The starting design was a 116-residue nanobody (VHH) that the modelling could not seat with any certainty on its target, a type II toxin-antitoxin mRNA interferase toxin of the RelE/StbE family. All structures and changes in binding described here were computed, not measured.

Target sequence: MYKIIYSENSVKDLRKIDKSIAQRIIKKILFFSEQKDIFKFSKPLKGFGNNKYRFRIGDYRVIFKVDGTGEVRILMILNIKHRKEIYNFSN

Starting nanobody: QVQLVESGGGLVQPRGSLRLSCAASGFSSSIFGMSWYRQAPGKEREMVSTIYFLIDLINYSDSVKGRFTISRDNAKNTVYLHMNSLKPEDTAVYYCNAELFGYSPWGQGTQVTVSS

Residues are numbered sequentially along each chain, without an antibody numbering scheme. Every mutation was in the nanobody, and each variant was made from and compared with the working design, meaning the best one up to that point.

The first variant, E99->D/S104->N in CDR3, gave a predicted loss. It shortened an acidic side chain and exchanged a small hydroxyl for an amide. Neither it nor the starting design had a dependable placement, so no contact could explain the result.

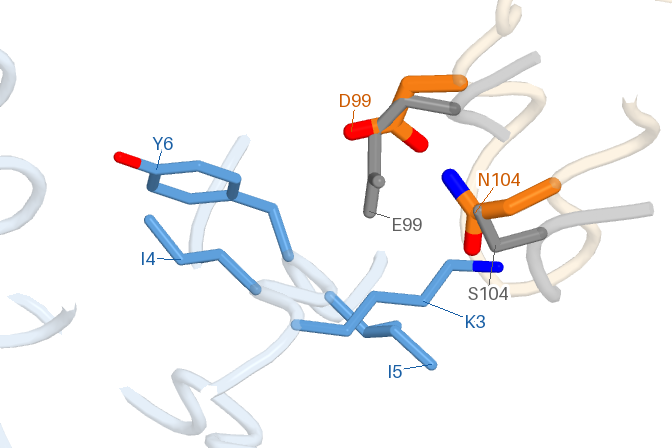
E99->D/S104->N near target K3, I4, I5 and Y6, with old side chains in gray, new ones in orange and target residues in blue. In every panel, a dashed line is a polar contact in that particular model; the text follows the consensus of the predictions, so the two can differ.

L54->Q/D56->L/N97->Y also brought a predicted loss. In CDR2 it made one position polar and another hydrophobic, while in CDR3 it added an aromatic ring. The binding mode remained uncertain, and the three effects could not be separated.

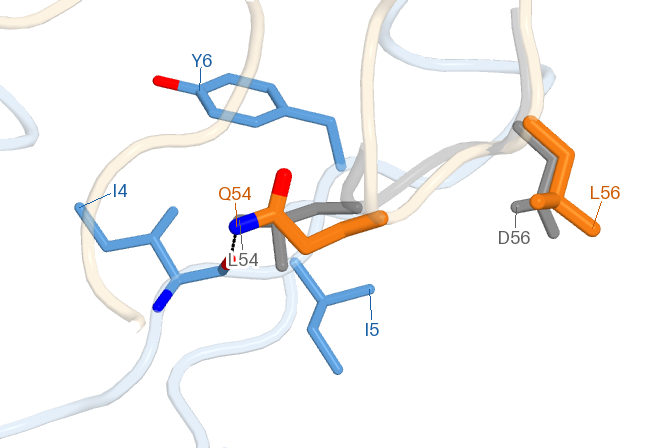
L54->Q/D56->L with target I4, I5 and Y6, the two binders superposed.

I55->T in CDR2 left predicted binding about the same. Threonine kept the branched shape of isoleucine in a smaller, more polar form, but the nanobody still found no definite seat. The starting sequence remained the working design.

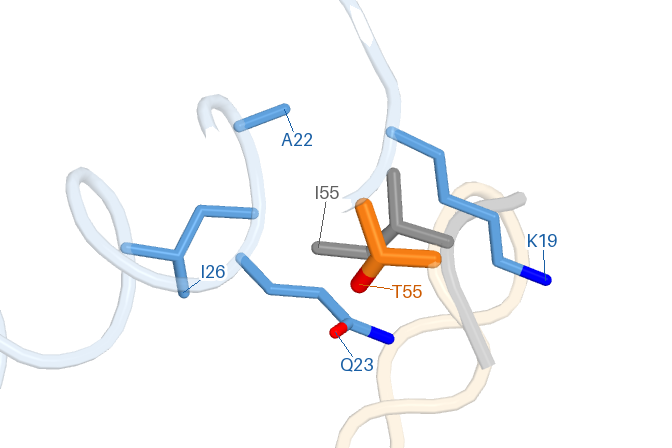
I55->T beside target K19, A22, Q23 and I26.

For I55->L/D56->L/L57->H, the result was a predicted loss. This rewrote a short run of CDR2, removing a negative charge and putting a polar ring in place of a leucine. With the orientation still unresolved, the structures offered no reason.

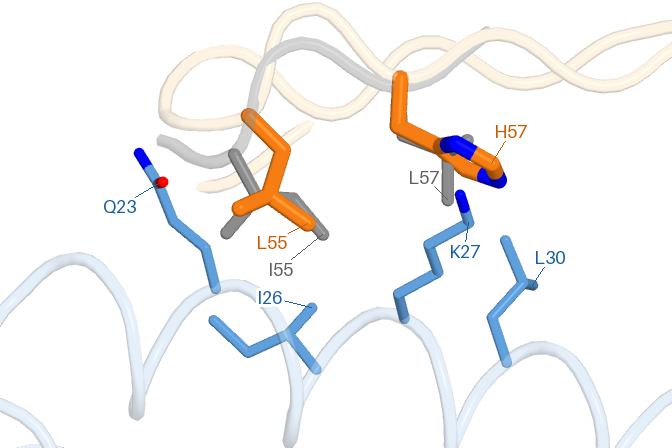
I55->L/L57->H with target Q23, I26, K27 and L30, the two binders superposed.

S29->K/G33->Y/L54->E produced a predicted gain and became the working design. The nanobody now took up a defined position. In CDR1, Y33 hydrogen-bonded to target K3 and to the backbone of target I4, reaching the N-terminal strand from a position that had lacked a side chain. In CDR2, E54 formed a salt bridge with R15 on a target helix, while binder K29 only grazed target E8. The tyrosine and glutamate looked like the useful changes, though neither was tested alone.

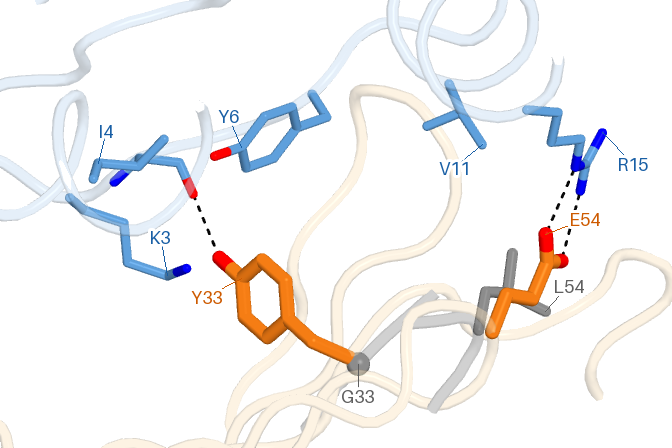
G33->Y/L54->E among target K3, I4, Y6, V11 and R15.

F101->L/G102->A in CDR3 led to a large predicted loss. Binder F101 had rested against target E8 and V11, and G102 had lain at the edge of contact with target I5, Y6 and M76. After the mutations, the nanobody could no longer be placed reliably. Even a methyl group at 102 may have crowded the strand or restricted the loop, but the leucine could also have contributed.

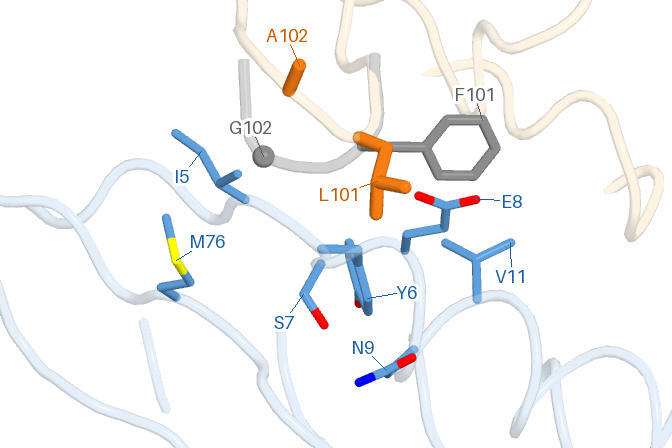
F101->L/G102->A, superposed, with target I5, Y6, S7, E8, N9, V11 and M76.

With I55->Y came a predicted gain, and the mutation was carried forward. Isoleucine had packed against target I26 and made a backbone hydrogen bond to target Q23. Tyrosine kept that bond and spread across K19, A22, Q23 and I26 on the target helix, and this broader cover probably explained the gain. Elsewhere, framework Y37 came against target K3, while binder D56 lost its backbone hydrogen bond to Q23.

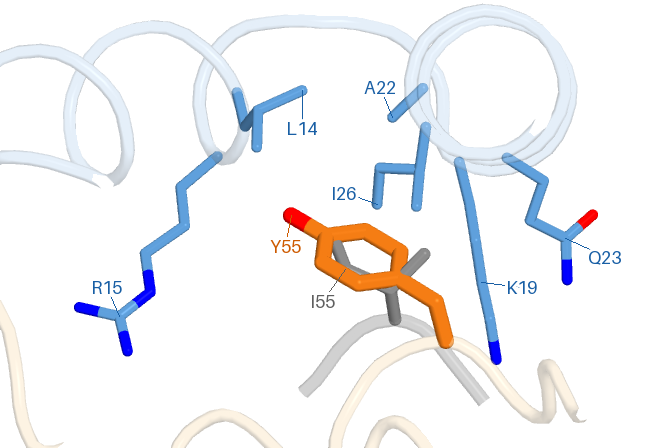
I55->Y with target L14, R15, K19, A22, Q23 and I26.

D56->N/L57->E caused a large predicted loss. Binder D56 had formed a salt bridge with target K19, and L57 had lain against target Q23, I26 and K27. The variant, which had no trustworthy placement, neutralized the first residue and charged the second. A carboxylate would plausibly be costly to bury beside I26, although the missing salt bridge could not be ruled out as a cause.

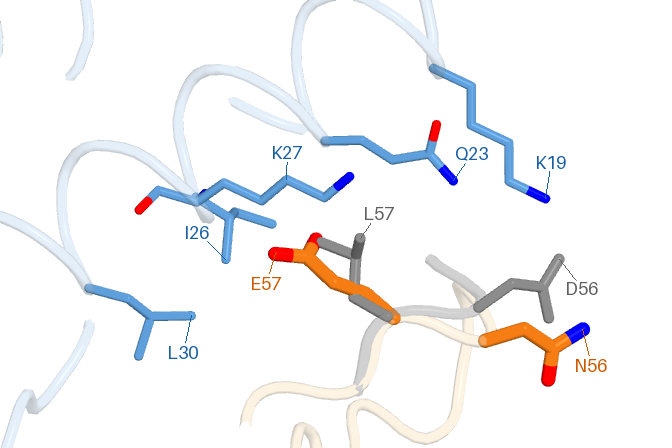
D56->N/L57->E, superposed, with target K19, Q23, I26, K27 and L30.

G102->Y came out as a predicted loss. The glycine had by now made a backbone-to-backbone hydrogen bond with target Y6, whereas tyrosine lost that bond and merely brushed target E8. Main-chain pairing needs a close approach, and the bulky ring probably prevented it.

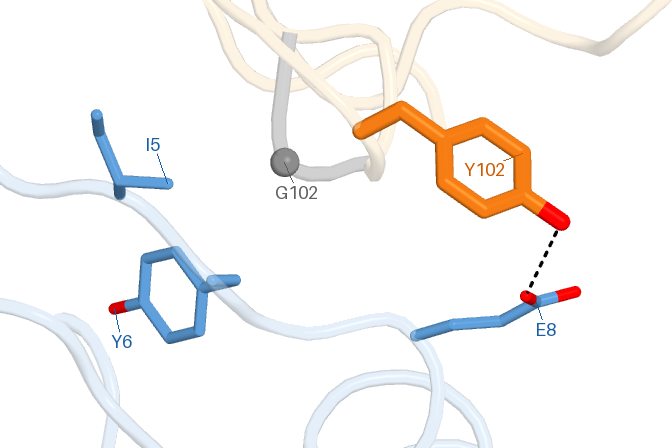
G102->Y near target I5, Y6 and E8.

E99->I likewise registered a predicted loss. Both side chains packed against target I5, but in the variant, binder Y33 and N97 no longer hydrogen-bonded to target K3. The glutamate seemed to support a polar arrangement around the strand that a branched hydrocarbon did not, even though the local packing survived.

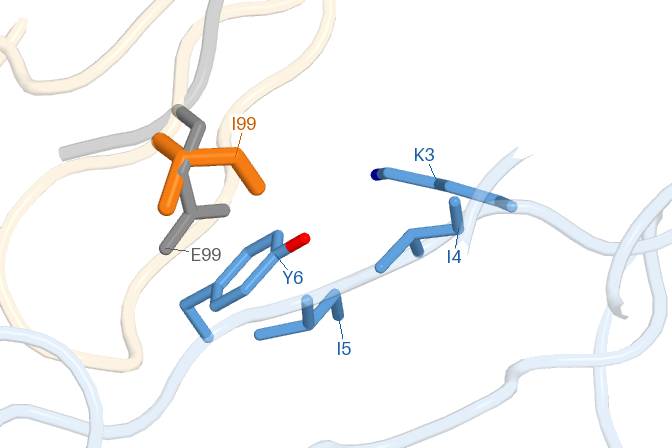
E99->I alongside target K3, I4, I5 and Y6.

L57->I/F101->G yielded a large predicted gain and became the working design. Binder I57 met the same target residues as the leucine had, Q23, I26 and K27. At 101, the ring's packing against target V11 gave way to faint contact with Y6, S7, E8 and V11. The clear additions lay elsewhere: binder S30 hydrogen-bonded to target R15, F32 packed against target L14, and E54 gained a backbone hydrogen bond to target K19. Removing the ring may have let CDR1 and CDR2 settle closer, but the altered branching at 57 might also have helped.

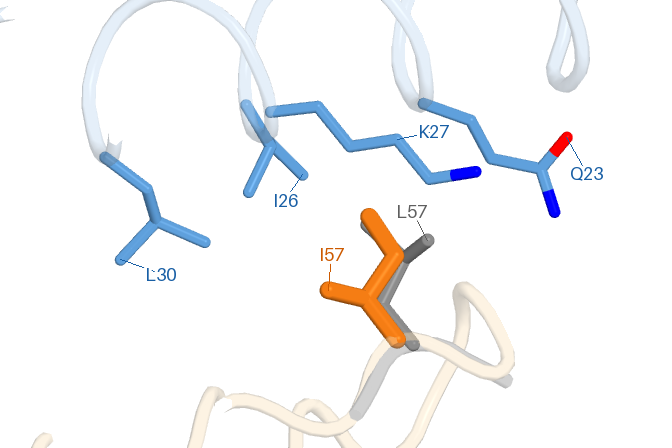
L57->I against target Q23, I26, K27 and L30.

F32->K/E99->L resulted in a large predicted loss. Binder F32 had occupied a hydrophobic patch formed by target Y6, V11 and L14, while E99 had packed against Y6 and hydrogen-bonded to its backbone. The variant had no well-defined binding mode. It offered a charge to the nonpolar patch and a side chain unable to hydrogen-bond to the strand, and either mismatch could have been responsible.

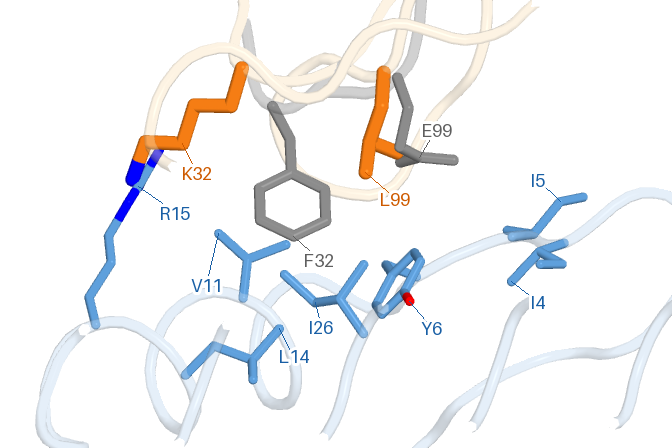
F32->K/E99->L, superposed, with target I4, I5, Y6, V11, L14, R15 and I26.

Y33->R/E99->Q was another large predicted loss. Glutamine preserved the glutamate's contacts with target Y6. Arginine kept the hydrogen bond to the backbone of target I4, but lost the tyrosine's bond to K3 and its packing against Y6. Hydrogen bonds from binder N97 to target K3 and from binder G102 to target Y6 also disappeared. A positive charge close to K3 was the likelier culprit, although the glutamine also removed a negative charge from that neighborhood.

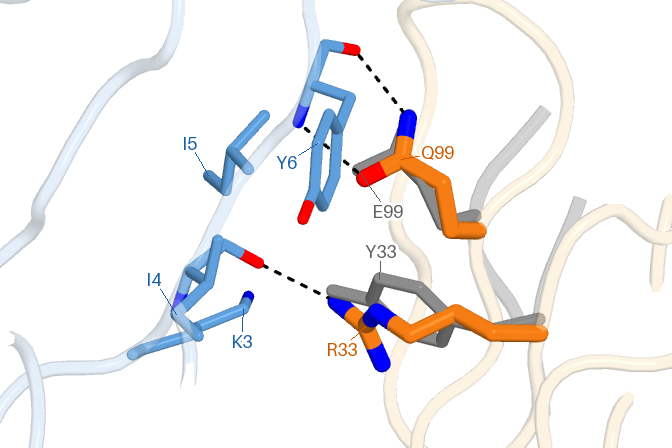
Y33->R/E99->Q beside target K3, I4, I5 and Y6.

D56->Y made no appreciable difference to predicted binding and was not kept. The salt bridge to target K19 was replaced by a glancing contact with target Q23. Binder E54 gained packing against target R15, and S104 lost a hydrogen bond to target K3. The salt bridge therefore appeared dispensable, which pointed to L57->E as the more damaging half of the earlier D56->N/L57->E pair.

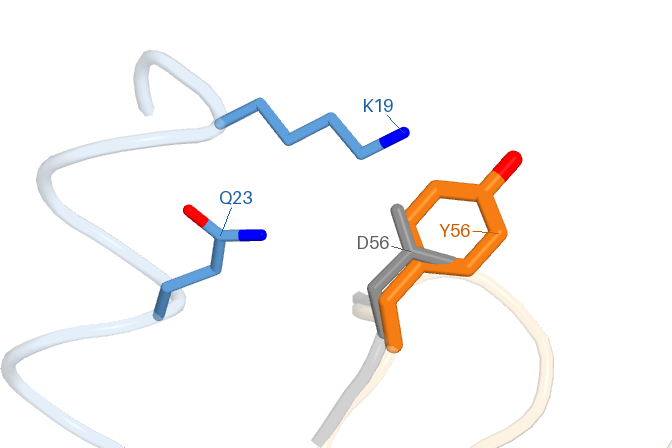
D56->Y near target K19 and Q23.

F32->L/E54->W was roughly neutral in the prediction, so the working design stood. Leucine still touched target Y6 and L14, though not V11. Tryptophan gave up the salt bridge with target R15, but kept the backbone hydrogen bond to target K19 and packed against that residue. Binder S30 and S104 lost their hydrogen bonds to target R15 and K3, respectively. The new packing along the lysine may have offset what was lost.

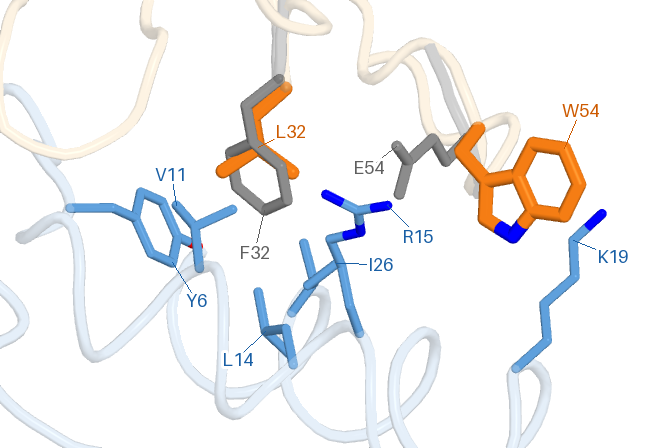
F32->L/E54->W among target Y6, V11, L14, R15, K19 and I26.

S30->E/I57->Q brought a large predicted loss. Binder S30 had hydrogen-bonded to target R15, and I57 had sat against target Q23, I26 and K27, whereas the variant's position on the target was uncertain. The S30 bond had just been lost without an overall penalty, so suspicion again fell on a polar residue at 57. A poor fit of the larger, charged glutamate at 30 remained possible.

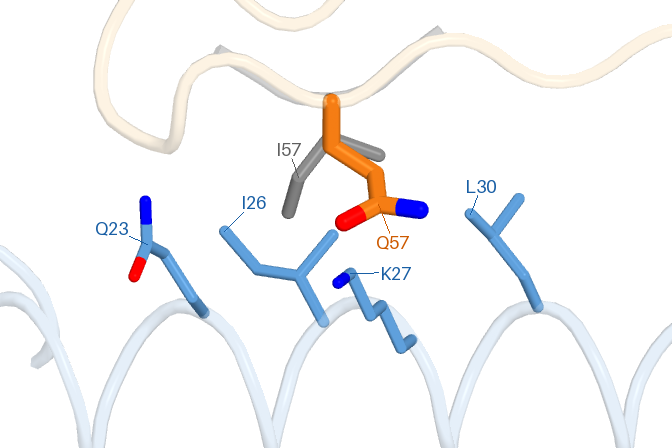
I57->Q, superposed, with target Q23, I26, K27 and L30.

After F32->V/E54->Y/S104->Q, predicted binding was essentially unchanged, and the variant was set aside. Valine reached only V11 of the target's hydrophobic patch. Tyrosine behaved as tryptophan had, trading the salt bridge to target R15 for packing against K19 while retaining the backbone bond. Glutamine lay against target I5 instead of bonding to K3. Binder Y52 gained a hydrogen bond to target Y6 as S30 lost its bond to R15, and these exchanges apparently balanced.

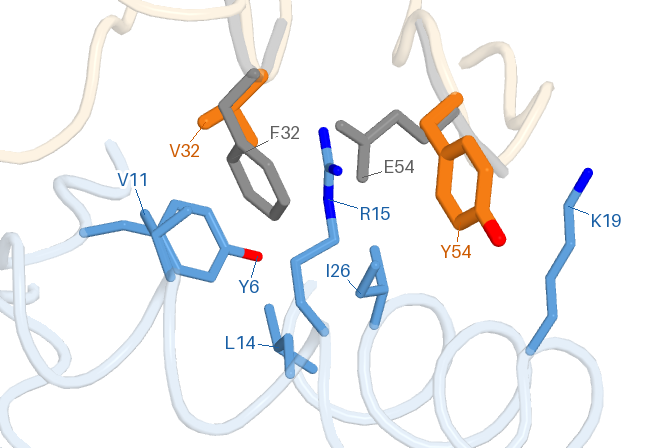
F32->V/E54->Y with target Y6, V11, L14, R15, K19 and I26.

S104->G gave a large predicted loss. The serine's hydrogen bond to target K3 dwindled to a marginal contact, and binder S30, Y33 and G102 lost their bonds to target R15, K3 and Y6, respectively. Binder Y103 now met target D67 and I74, and W106 met target V72, suggesting that the nanobody had shifted. Other variants had shed the S104 bond without a net cost, so added flexibility in CDR3 was a more plausible cause than the missing hydroxyl alone.

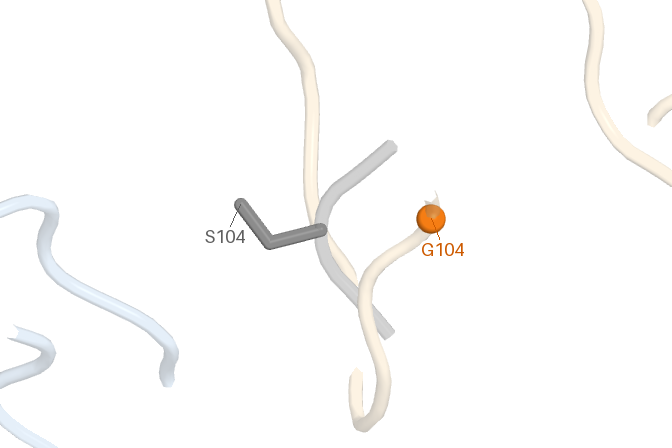
S104->G with the two binders superposed and no target residue near enough to be drawn.

The best design overall carried S29->K/G33->Y/L54->E/I55->Y/L57->I/F101->G. It showed a large predicted gain over the starting nanobody, and its interface was modelled with confidence.

Final nanobody: QVQLVESGGGLVQPRGSLRLSCAASGFSKSIFYMSWYRQAPGKEREMVSTIYFEYDIINYSDSVKGRFTISRDNAKNTVYLHMNSLKPEDTAVYYCNAELGGYSPWGQGTQVTVSS

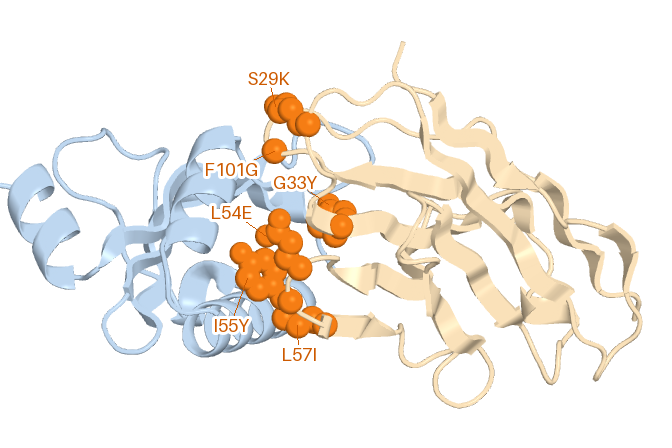
The whole final complex, with the target in pale blue, the binder in pale orange and side chains that differ from the start as orange spheres.

Taken together, the predictions favored a binder that held both the target's N-terminal strand and the neighboring helices. Along the strand, they favored hydrogen bonding and a close backbone approach. Binder Y33 engaged target K3, I4 and Y6, E99 bonded to the backbone of Y6, and G102 paired with that same backbone. Binder N97 and S104 also bonded to target K3, with framework Y37 and W106 packed against it. Glycine at 101 suited this arrangement, though it was only tested together with I57.

On the helices, the predictions favored nonpolar cover: tyrosine at binder position 55 across target K19 to I26, an aliphatic residue such as isoleucine at 57 beside I26, and a hydrophobic residue at 32 facing target Y6, V11 and L14. Binder Y52 and N59, never mutated, extended the interface to target L30 and E34. The salt bridges appeared negotiable, since 56 accepted tyrosine and 54 accepted aromatic rings in variants that also had a smaller hydrophobic residue at 32.

The binder changes to avoid, judging by predicted losses from single mutations, were a bulky residue at 102, isoleucine at 99 and glycine at 104. With less certainty, because they came paired with other mutations, the predictions also disfavored a positive charge at 32 or 33 and a polar or acidic side chain at 57.